Researcher: This site mixes greasy aromatic and methionine side chains with polar, partly acidic loops. How does a nanobody cover the former without stranding the latter? The target is an Activator of Hsp90 ATPase homologue 1/2-like C-terminal domain-containing protein.

Target sequence: MKTTVQTLIDAPIAIVWQAWTTPSHICQWNFAADSWCCPAAEIDLREGGTFSYRMQARDGSMGFDFSGTFTNLIPGSALTFVMEDGREVQVILRQTKEGVLLEETFDNEDQHTAEQQRQGWQAILDNFKQHVESLRS

Starting nanobody: EVQLVESGGGLVQPGGSLRLSCAASGYSLSYYNMGWYRQAPGKGREFVAAINRDGSTNYADSVKGRFTISRDNSKNTVYLQMNSLRAEDTAVYYCAAVLPYSPPITYWGQGTQVTVSS

Here is the predicted structure of the unmutated complex.
């Protein structure tokens, strides 16, 4: 079963793509709640390349690496990756008259309700939107 | 969803020991990073100890050498062995479970009171 989250971003599509794929940006937005942060990110942005983003509780107590392998890449426009547990994620950027529409579609996991998963993934996209729009000047 | 129930708290003299248990139901604890937190009256909740899925552990400086976190997956339970207890260890102790997927979700137990007093 798959879930799609989305956000509309008022920024140039090249900037949206750069913010989604650049480690220093990823560290600014890749968490769902303020009690967590992303202190490190590594990315080899190519088909067959891997990524690893450190997810850490802000008190330093617990953490894990969120990692995966890119399976499809359309630079500036789309990427697909497979997480360590085999679930697929597809991200698509589309230019619209109102801004850049980012759609993220992921395979659901079975330990949470679909709504809990949607809310968490959407919260990260909301942080991403805020981050990218803060770069406009 | 995972449900967490702590037990083993109580009144103990300084220098004494207690073992806290955190029993889980719903899902196997093997999927989770597990931790203990505590909250003393008038203070915020603070980290005590954690054990990750891979077995690695981390401790707050204030408890290193005195407390030991462990897990027994066959009993779906996490333990906190607390030795050489001090008055400043008095707090409500909470078990936490974190599913290490993006985004991480934290589940909390109800807490168990530990009181260190002569």
């Amino acid at each position: 079963m798959k879930t799609t989250v989305q956000t509309l971003i008022d920024a140039p599509i090249a900037i949206v793509w750069q913010a989604w794929t650049t480690p220093s940006h990823i560290c600014q937005w890749n968490f769902a709640a303020d009690s967590w942060c992303c202190p490190a990110a590594e990315i080899d942005l190519r088909e067959g390349g891997t990524f690893s983003y450190r997810m850490q509780a802000r008190d330093g107590s617990m953490g894990f690496d969120f990692s995966g392998t890119f399976t499809n890449l359309i630079p500036g426009s789309a990427l697909t990756f497979v997480m360590e547990d085999g679930r697929e994620v597809q991200v698509i950027l589309r230019q619209t008259k109102e801004g850049v529409l980012l759609e993220e579609t992921f395979d659901n996991e079975d330990q949470h309700t679909a709504e809990q998963q949607r809310q968490g993934w959407q919260a990260i996209l909301d942080n991403f939107k805020q981050h990218v729009e803060s770069l406009r000047s | 969803e995972v449900q967490l129930v702590e037990s083993g708290g109580g009144l103990v003299q300084p220098g004494g020991s207690l073992r806290l248990s955190c029993a889980a139901s719903g899902y196997s604890l093997s999927y989770y990073n597990m931790g203990w937190y505590r909250q003393a009256p008038g203070k915020g909740r603070e980290f005590v100890a954690a054990i990750n899925r891979d077995g690695s552990t981390n401790y707050a400086d204030s408890v290193k050498g005195r407390f030991t976190i462990s897990r027994d997956n066959s009993k779906n339970t996490v333990y906190l062995q607390m030795n050489s207890l001090r008055a400043e260890d008095t707090a409500v102790y909470y078990c936490a479970a974190v599913l290490p997927y993006s985004p991480p979700i934290t589940y909390w137990g109800q807490g168990t009171q530990v009181t260190v007093s002569s």

Modeller: Every structure and every verdict on binding here comes from computation, not experiment. Numbering is sequential along each chain, not by an antibody scheme. Each step makes substitutions in the binder's best design so far, the template.

Researcher: Start in CDR3, with Leu99 to Ser.

Modeller: It is predicted to stabilize the complex and becomes the template. Leu99 rests against target His112, whereas serine only grazes His112 and Phe64. Binder Tyr27 gains a hydrogen bond to target Gln111, and binder Glu1 loses one to Gln116. A smaller, polar side chain may let the neighbouring loops settle better.

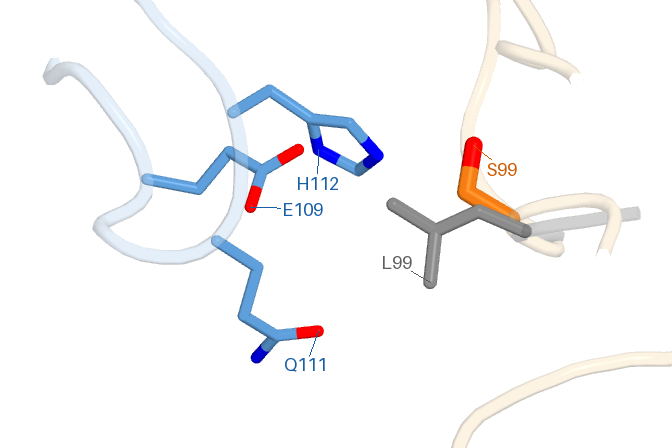
Leu99 to Ser near target Glu109, Gln111 and His112, with the old side chain gray, the new one orange and target residues blue. The close-ups each come from a single predicted structure, whose polar contacts are dashed; the discussion ignores those that don't recur across predictions.

Researcher: What about Pro103 to Ile, in the same loop?

Modeller: That comes out behind in the prediction. Proline lies against Gly120, Trp121 and Ile124 on a target helix. Isoleucine keeps the first two but loses Ile124, and binder Tyr27's hydrogen bond to target Gln111 goes, although binder Ala50 gains contact with Met62. Proline's compact ring probably both fits the helix surface and holds the loop's shape.

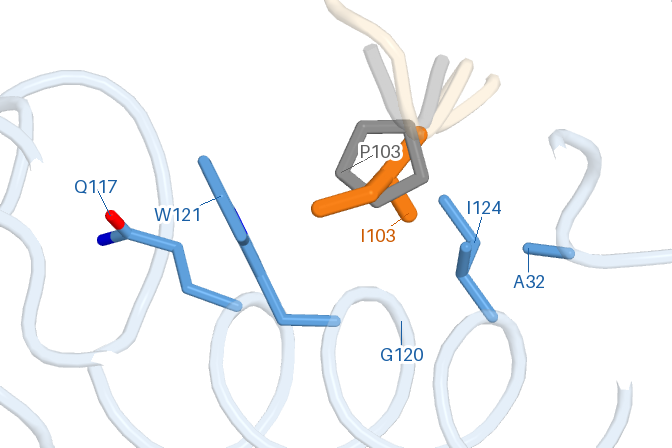
Pro103 to Ile beside target Gly120, Trp121 and Ile124.

Researcher: And Asn33 to Val, in CDR1?

Modeller: It falls far behind in the prediction, with no reliable binding arrangement. Asn33 hydrogen-bonds to the backbone of target Gly63, which a valine side chain cannot do. That loss may matter in this template, but without a trustworthy structure the cause stays open.

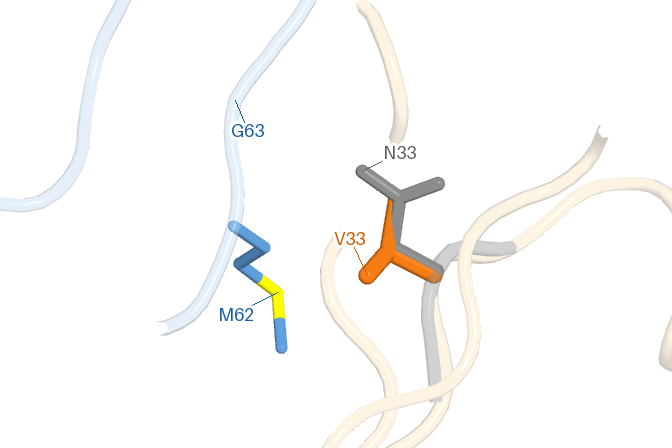
Asn33 to Val, laid onto the template's pose, near target Met62 and Gly63.

Researcher: How does Tyr107 to Arg, at the end of CDR3, fare?

Modeller: It comes out ahead in the prediction and is carried forward. Tyrosine leans on target His112 and hydrogen-bonds to His112, Gln116 and the Gln111 backbone. Arginine keeps only the backbone bond, but binder Ser102 now reaches target Met55, and binder Ile105 reaches Gln117. The benefit may lie in how the rest of CDR3 seats itself.

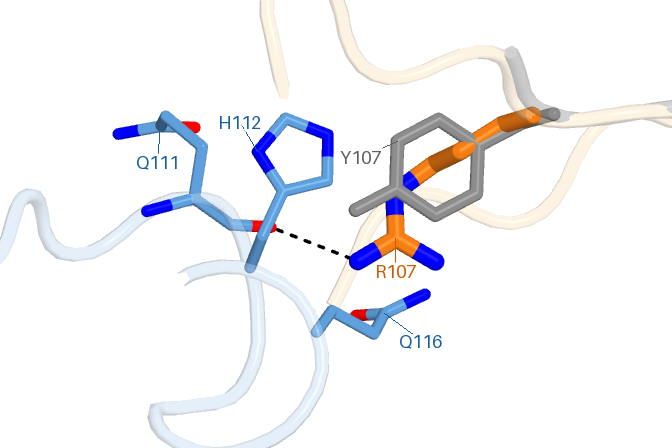
Tyr107 to Arg with target Gln111, His112 and Gln116.

Researcher: What does Tyr101 to Asp do in CDR3?

Modeller: It is predicted to destabilize the complex. Tyrosine only brushes target Phe64 and Arg87. Aspartate forms a salt bridge with Arg87, but also sits near the target's negative Asp85 and Glu109. Repulsion plausibly outweighs the attraction, and losing the ring may cost something too.

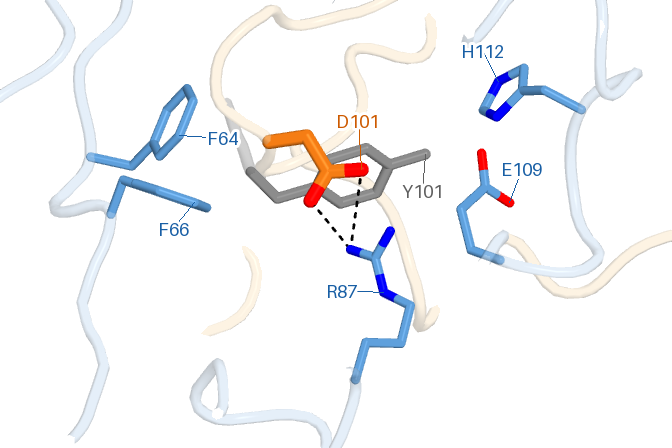
Tyr101 to Asp among target Phe64, Arg87 and Glu109.

Researcher: Take two CDR3 substitutions together, Val98 to Asn and Arg107 to His.

Modeller: The pair ends up behind in the prediction. Asparagine touches target Trp36 and Met62 just as valine does, but brings a polar amide to greasy partners. Histidine trades the Gln111 backbone bond for contact and a hydrogen bond with target His112. Binder Pro100 gains target Phe64, while binder Ser102 loses Met55. Either substitution could be responsible.

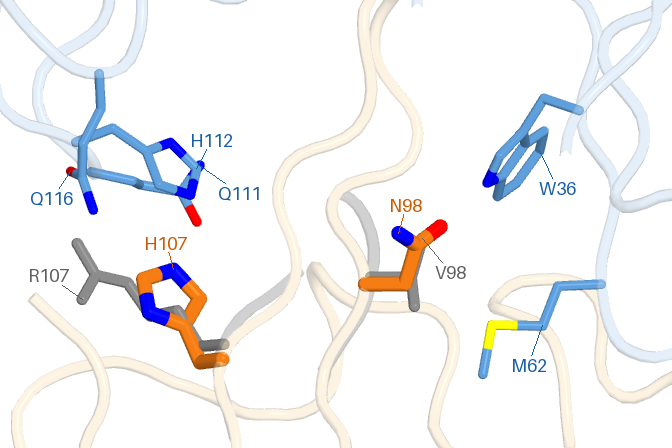
Val98 to Asn and Arg107 to His with target Trp36, Met62, Gln111 and His112.

Researcher: And Tyr101 to Gly with Ser102 to Val?

Modeller: Together they are predicted to destabilize the complex. Glycine barely reaches target Phe64. Valine keeps serine's contact with target Phe66, exchanges Met55 for Ile124, and hydrogen-bonds through its backbone to Trp121. Binder Pro100 gains Phe64, but binder Ile105 loses Gln117. Glycine may loosen the loop, though its effect cannot be separated from valine's.

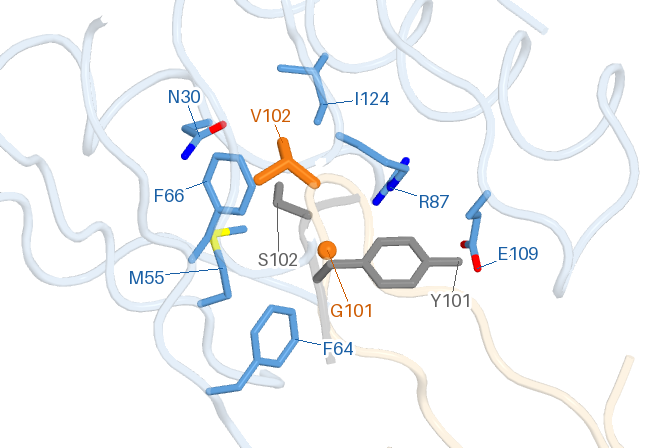
Tyr101 to Gly and Ser102 to Val near target Met55, Phe64, Phe66 and Ile124.

Researcher: What happens with Pro104 to Arg, also in CDR3?

Modeller: It is predicted to destabilize the complex severely, leaving no dependable pose. Pro104 nestles against the target's aromatic Trp36 and Phe64. A long, charged side chain is probably a poor match there, and the backbone also loses proline's restraint.

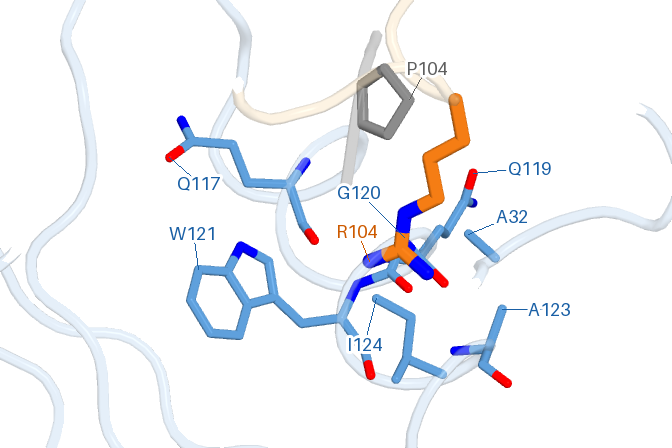
Pro104 to Arg, laid onto the template's pose, near target Ala32, Gly120, Trp121 and Ile124.

Researcher: And next door, Pro103 to Arg?

Modeller: This lands far behind in the prediction, and the binder cannot be placed with confidence. The surface that proline covers, target Gly120, Trp121 and Ile124, offers no counter-charge. Since nonpolar isoleucine also loses here, ring shape seems to matter beyond simple greasiness.

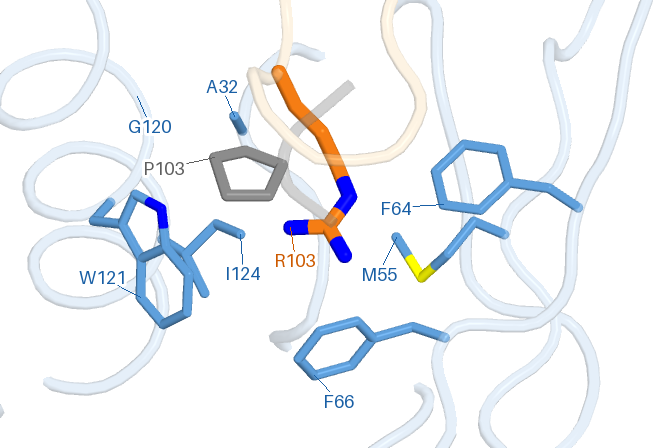
Pro103 to Arg with target Phe64, Phe66, Gly120, Trp121 and Ile124.

Researcher: Over by CDR2, what about Asn58 to Asp?

Modeller: The prediction puts it far behind, with no convincing docked structure. In the template, Asn58 hydrogen-bonds to the backbone of target Ser61. Aspartate is nearly the same shape, but cannot donate a hydrogen bond and carries a negative charge. Either difference could spoil a close fit to this loop.

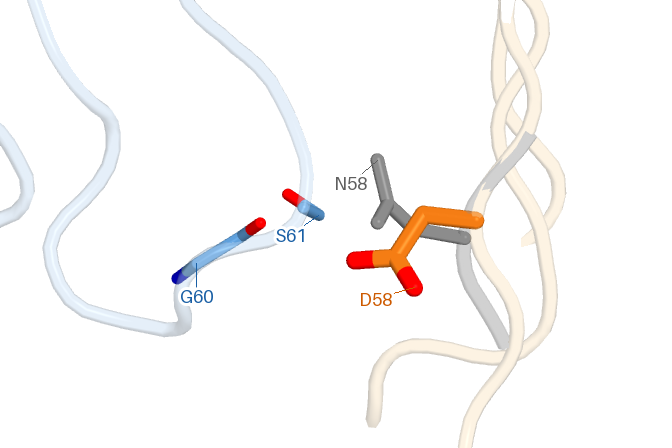
Asn58 to Asp beside target Gly60 and Ser61.

Researcher: How about Gly35 to Phe, at the end of CDR1?

Modeller: A large destabilization is predicted, and no pose can be trusted. Gly35 makes only glancing contact with target Met62. Its lack of a side chain may be what leaves room for the methionine, so a phenyl ring could crowd the target or the binder's own residues.

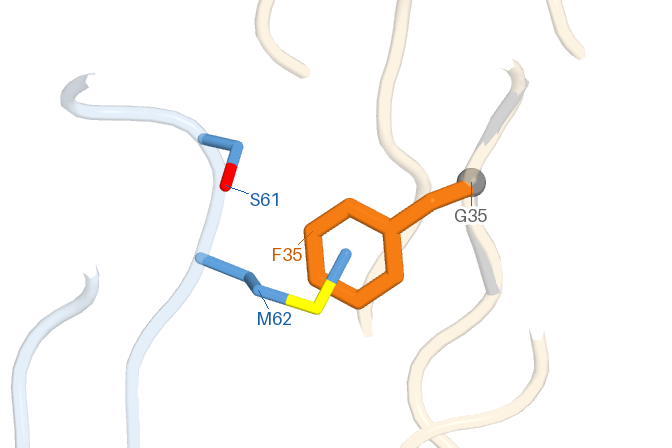
Gly35 to Phe, laid onto the template's pose, near target Ser61 and Met62.

Researcher: What follows from Ala50 to Lys, in CDR2?

Modeller: It comes out far behind in the prediction, again without a credible arrangement. Ala50 lightly touches target Ser61 and Met62. Lysine would probably push bulk and charge into a confined space. A faint contact need not mean there is room to spare.

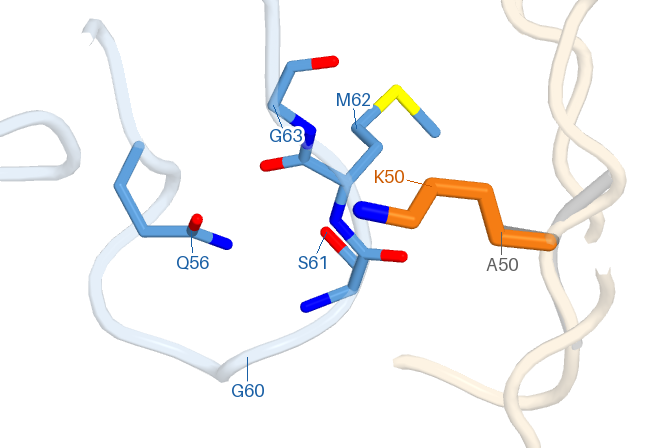
Ala50 to Lys, laid onto the template's pose, near target Ser61, Met62 and Gly63.

Researcher: Back in CDR3, consider Ser102 to Gly with Ile105 to Leu.

Modeller: They come out about level in the prediction, so the template stays. Glycine reduces serine's contacts with target Met55 and Phe66 to a light touch. Leucine meets target His112 and Gln117 as isoleucine does, and binder Pro100 gains Phe64. Both substitutions may be neutral, or their effects may cancel.

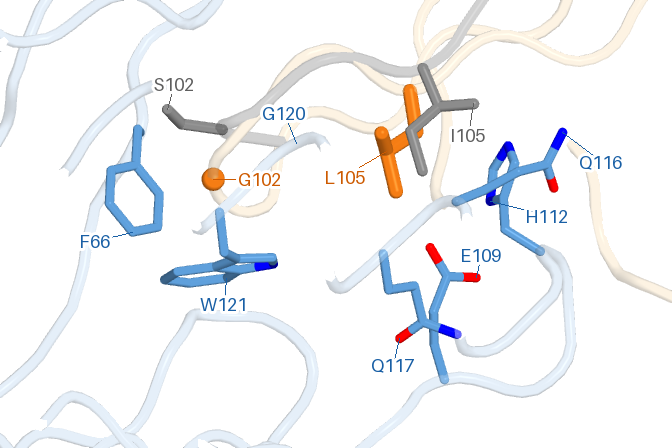
Ser102 to Gly and Ile105 to Leu with target Phe66, His112, Gln117 and Trp121.

Researcher: And in CDR1, Tyr27 to His with Tyr31 to Arg?

Modeller: Predicted stability is essentially unchanged, and neither is kept. Histidine lies against target Gln111 as Tyr27 does, while arginine touches it more fully than Tyr31. Binder Pro100 gains target Phe64, and binder Ser102 loses Met55. This polar edge seems to accept different sizeable side chains.

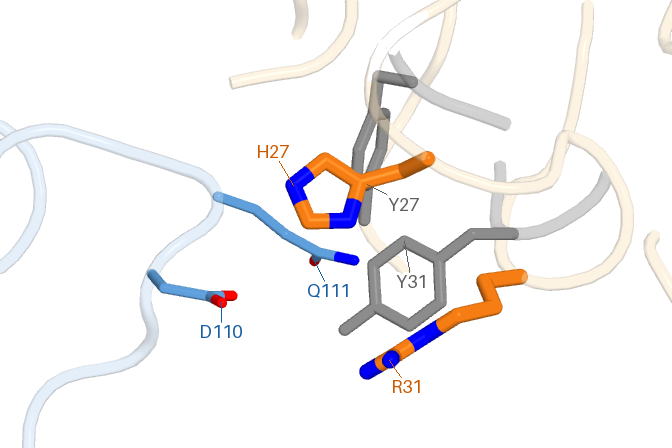
Tyr27 to His and Tyr31 to Arg beside target Asp110 and Gln111.

Researcher: What about combining Asn33 to Val with Ile105 to Leu?

Modeller: The pair is predicted to stabilize the complex greatly and becomes the template. Valine gives up the hydrogen bond to target Gly63 and settles against Met62 and Phe64, suitably nonpolar partners. Leucine keeps target His112 and Gln117. In the binder's framework, Tyr37 swaps its hydrogen bond to target Ser61 for contact with Met62, and Val2 gains contact and a backbone hydrogen bond with Gln111.

Researcher: How does that square with the earlier valine?

Modeller: That variant had Ile105 and Tyr107, whereas this one has Leu105 and Arg107. Valine's effect appears to depend on its background, and neither substitution can take the credit alone.

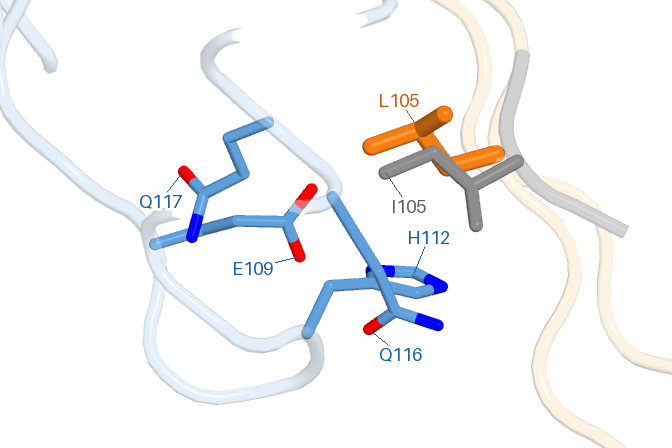
Ile105 to Leu with target Glu109, His112, Gln116 and Gln117.

Researcher: What does Arg53 to Lys do in CDR2?

Modeller: It drops far behind in the prediction. Both side chains form a salt bridge with target Glu84. However, binder Asn52 loses its hydrogen bond to the target's Gly63 backbone, and binder Val2 loses its bond to Gln111. Arginine's reach and flat guanidinium group may set a geometry that lysine cannot, though the local contact does not explain so large a loss.

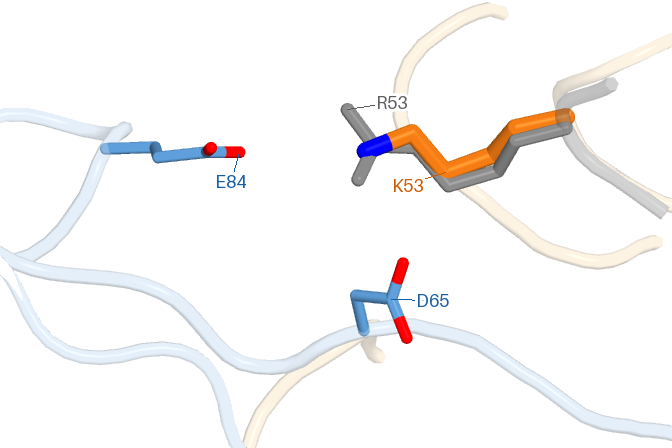
Arg53 to Lys near target Asp65 and Glu84.

Researcher: And Tyr27 to Thr with Leu105 to Tyr?

Modeller: They are predicted to destabilize the complex strongly. In this template, Tyr27 lies against target Gln111 and hydrogen-bonds to it and Asp110, while the shorter threonine holds no consistent contact. Tyr105 keeps target His112 and Gln117, adds Gln116, and hydrogen-bonds to the backbones of both glutamines. Losing the CDR1 contacts is a plausible cause, but the bulkier ring at 105 could also be at fault.

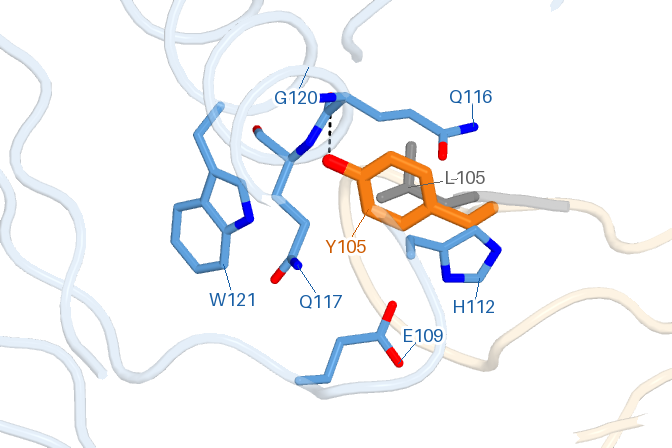
Leu105 to Tyr with target His112, Gln116, Gln117 and Trp121.

Researcher: Which design stands best overall?

Modeller: The one carrying Leu99 to Ser, Tyr107 to Arg, Asn33 to Val and Ile105 to Leu. It comes out far ahead of the start in the prediction, with a confidently modelled interface.

Final nanobody: EVQLVESGGGLVQPGGSLRLSCAASGYSLSYYVMGWYRQAPGKGREFVAAINRDGSTNYADSVKGRFTISRDNSKNTVYLQMNSLRAEDTAVYYCAAVSPYSPPLTRWGQGTQVTVSS

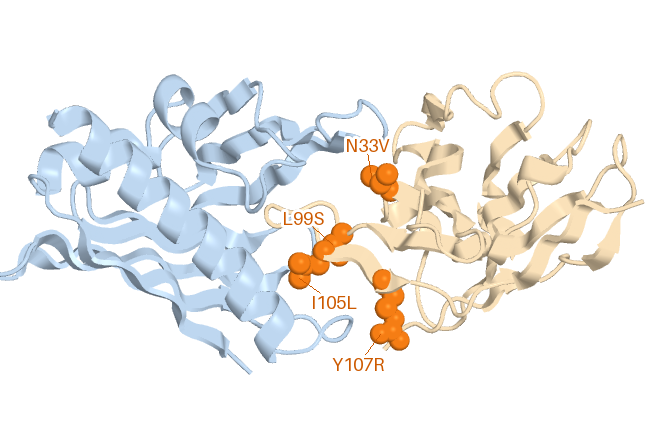
The final complex, with the target pale blue, the binder pale orange and side chains that differ from the start as orange spheres.

Researcher: So what does this target want from a binder?

Modeller: The predictions favor compact, nonpolar side chains over its greasy centre. Binder Pro103 covers the target helix at Gly120, Trp121 and Ile124, while binder Pro104, Val98 and Pro100 cover the patch formed by target Trp36, Met62 and Phe64. Binder Val33 joins them in a design that also has Leu105 and Arg107. Binder positions 35 and 50, beside target Met62, do best left small, and serine beats leucine at 99.

Around the rim they favor specific polar partners: binder Asn58 and Asn52 for the target backbone at Ser61 and Gly63, Arg53 for Glu84, and a ring at 27 for Gln111. They disfavor replacing proline at 103 or 104, adding bulk at 35 or 50, and placing an acid at 58 or 101. Even lysine for Arg53 fares badly, so keeping a charge or adding a contact is no guarantee of better predicted binding.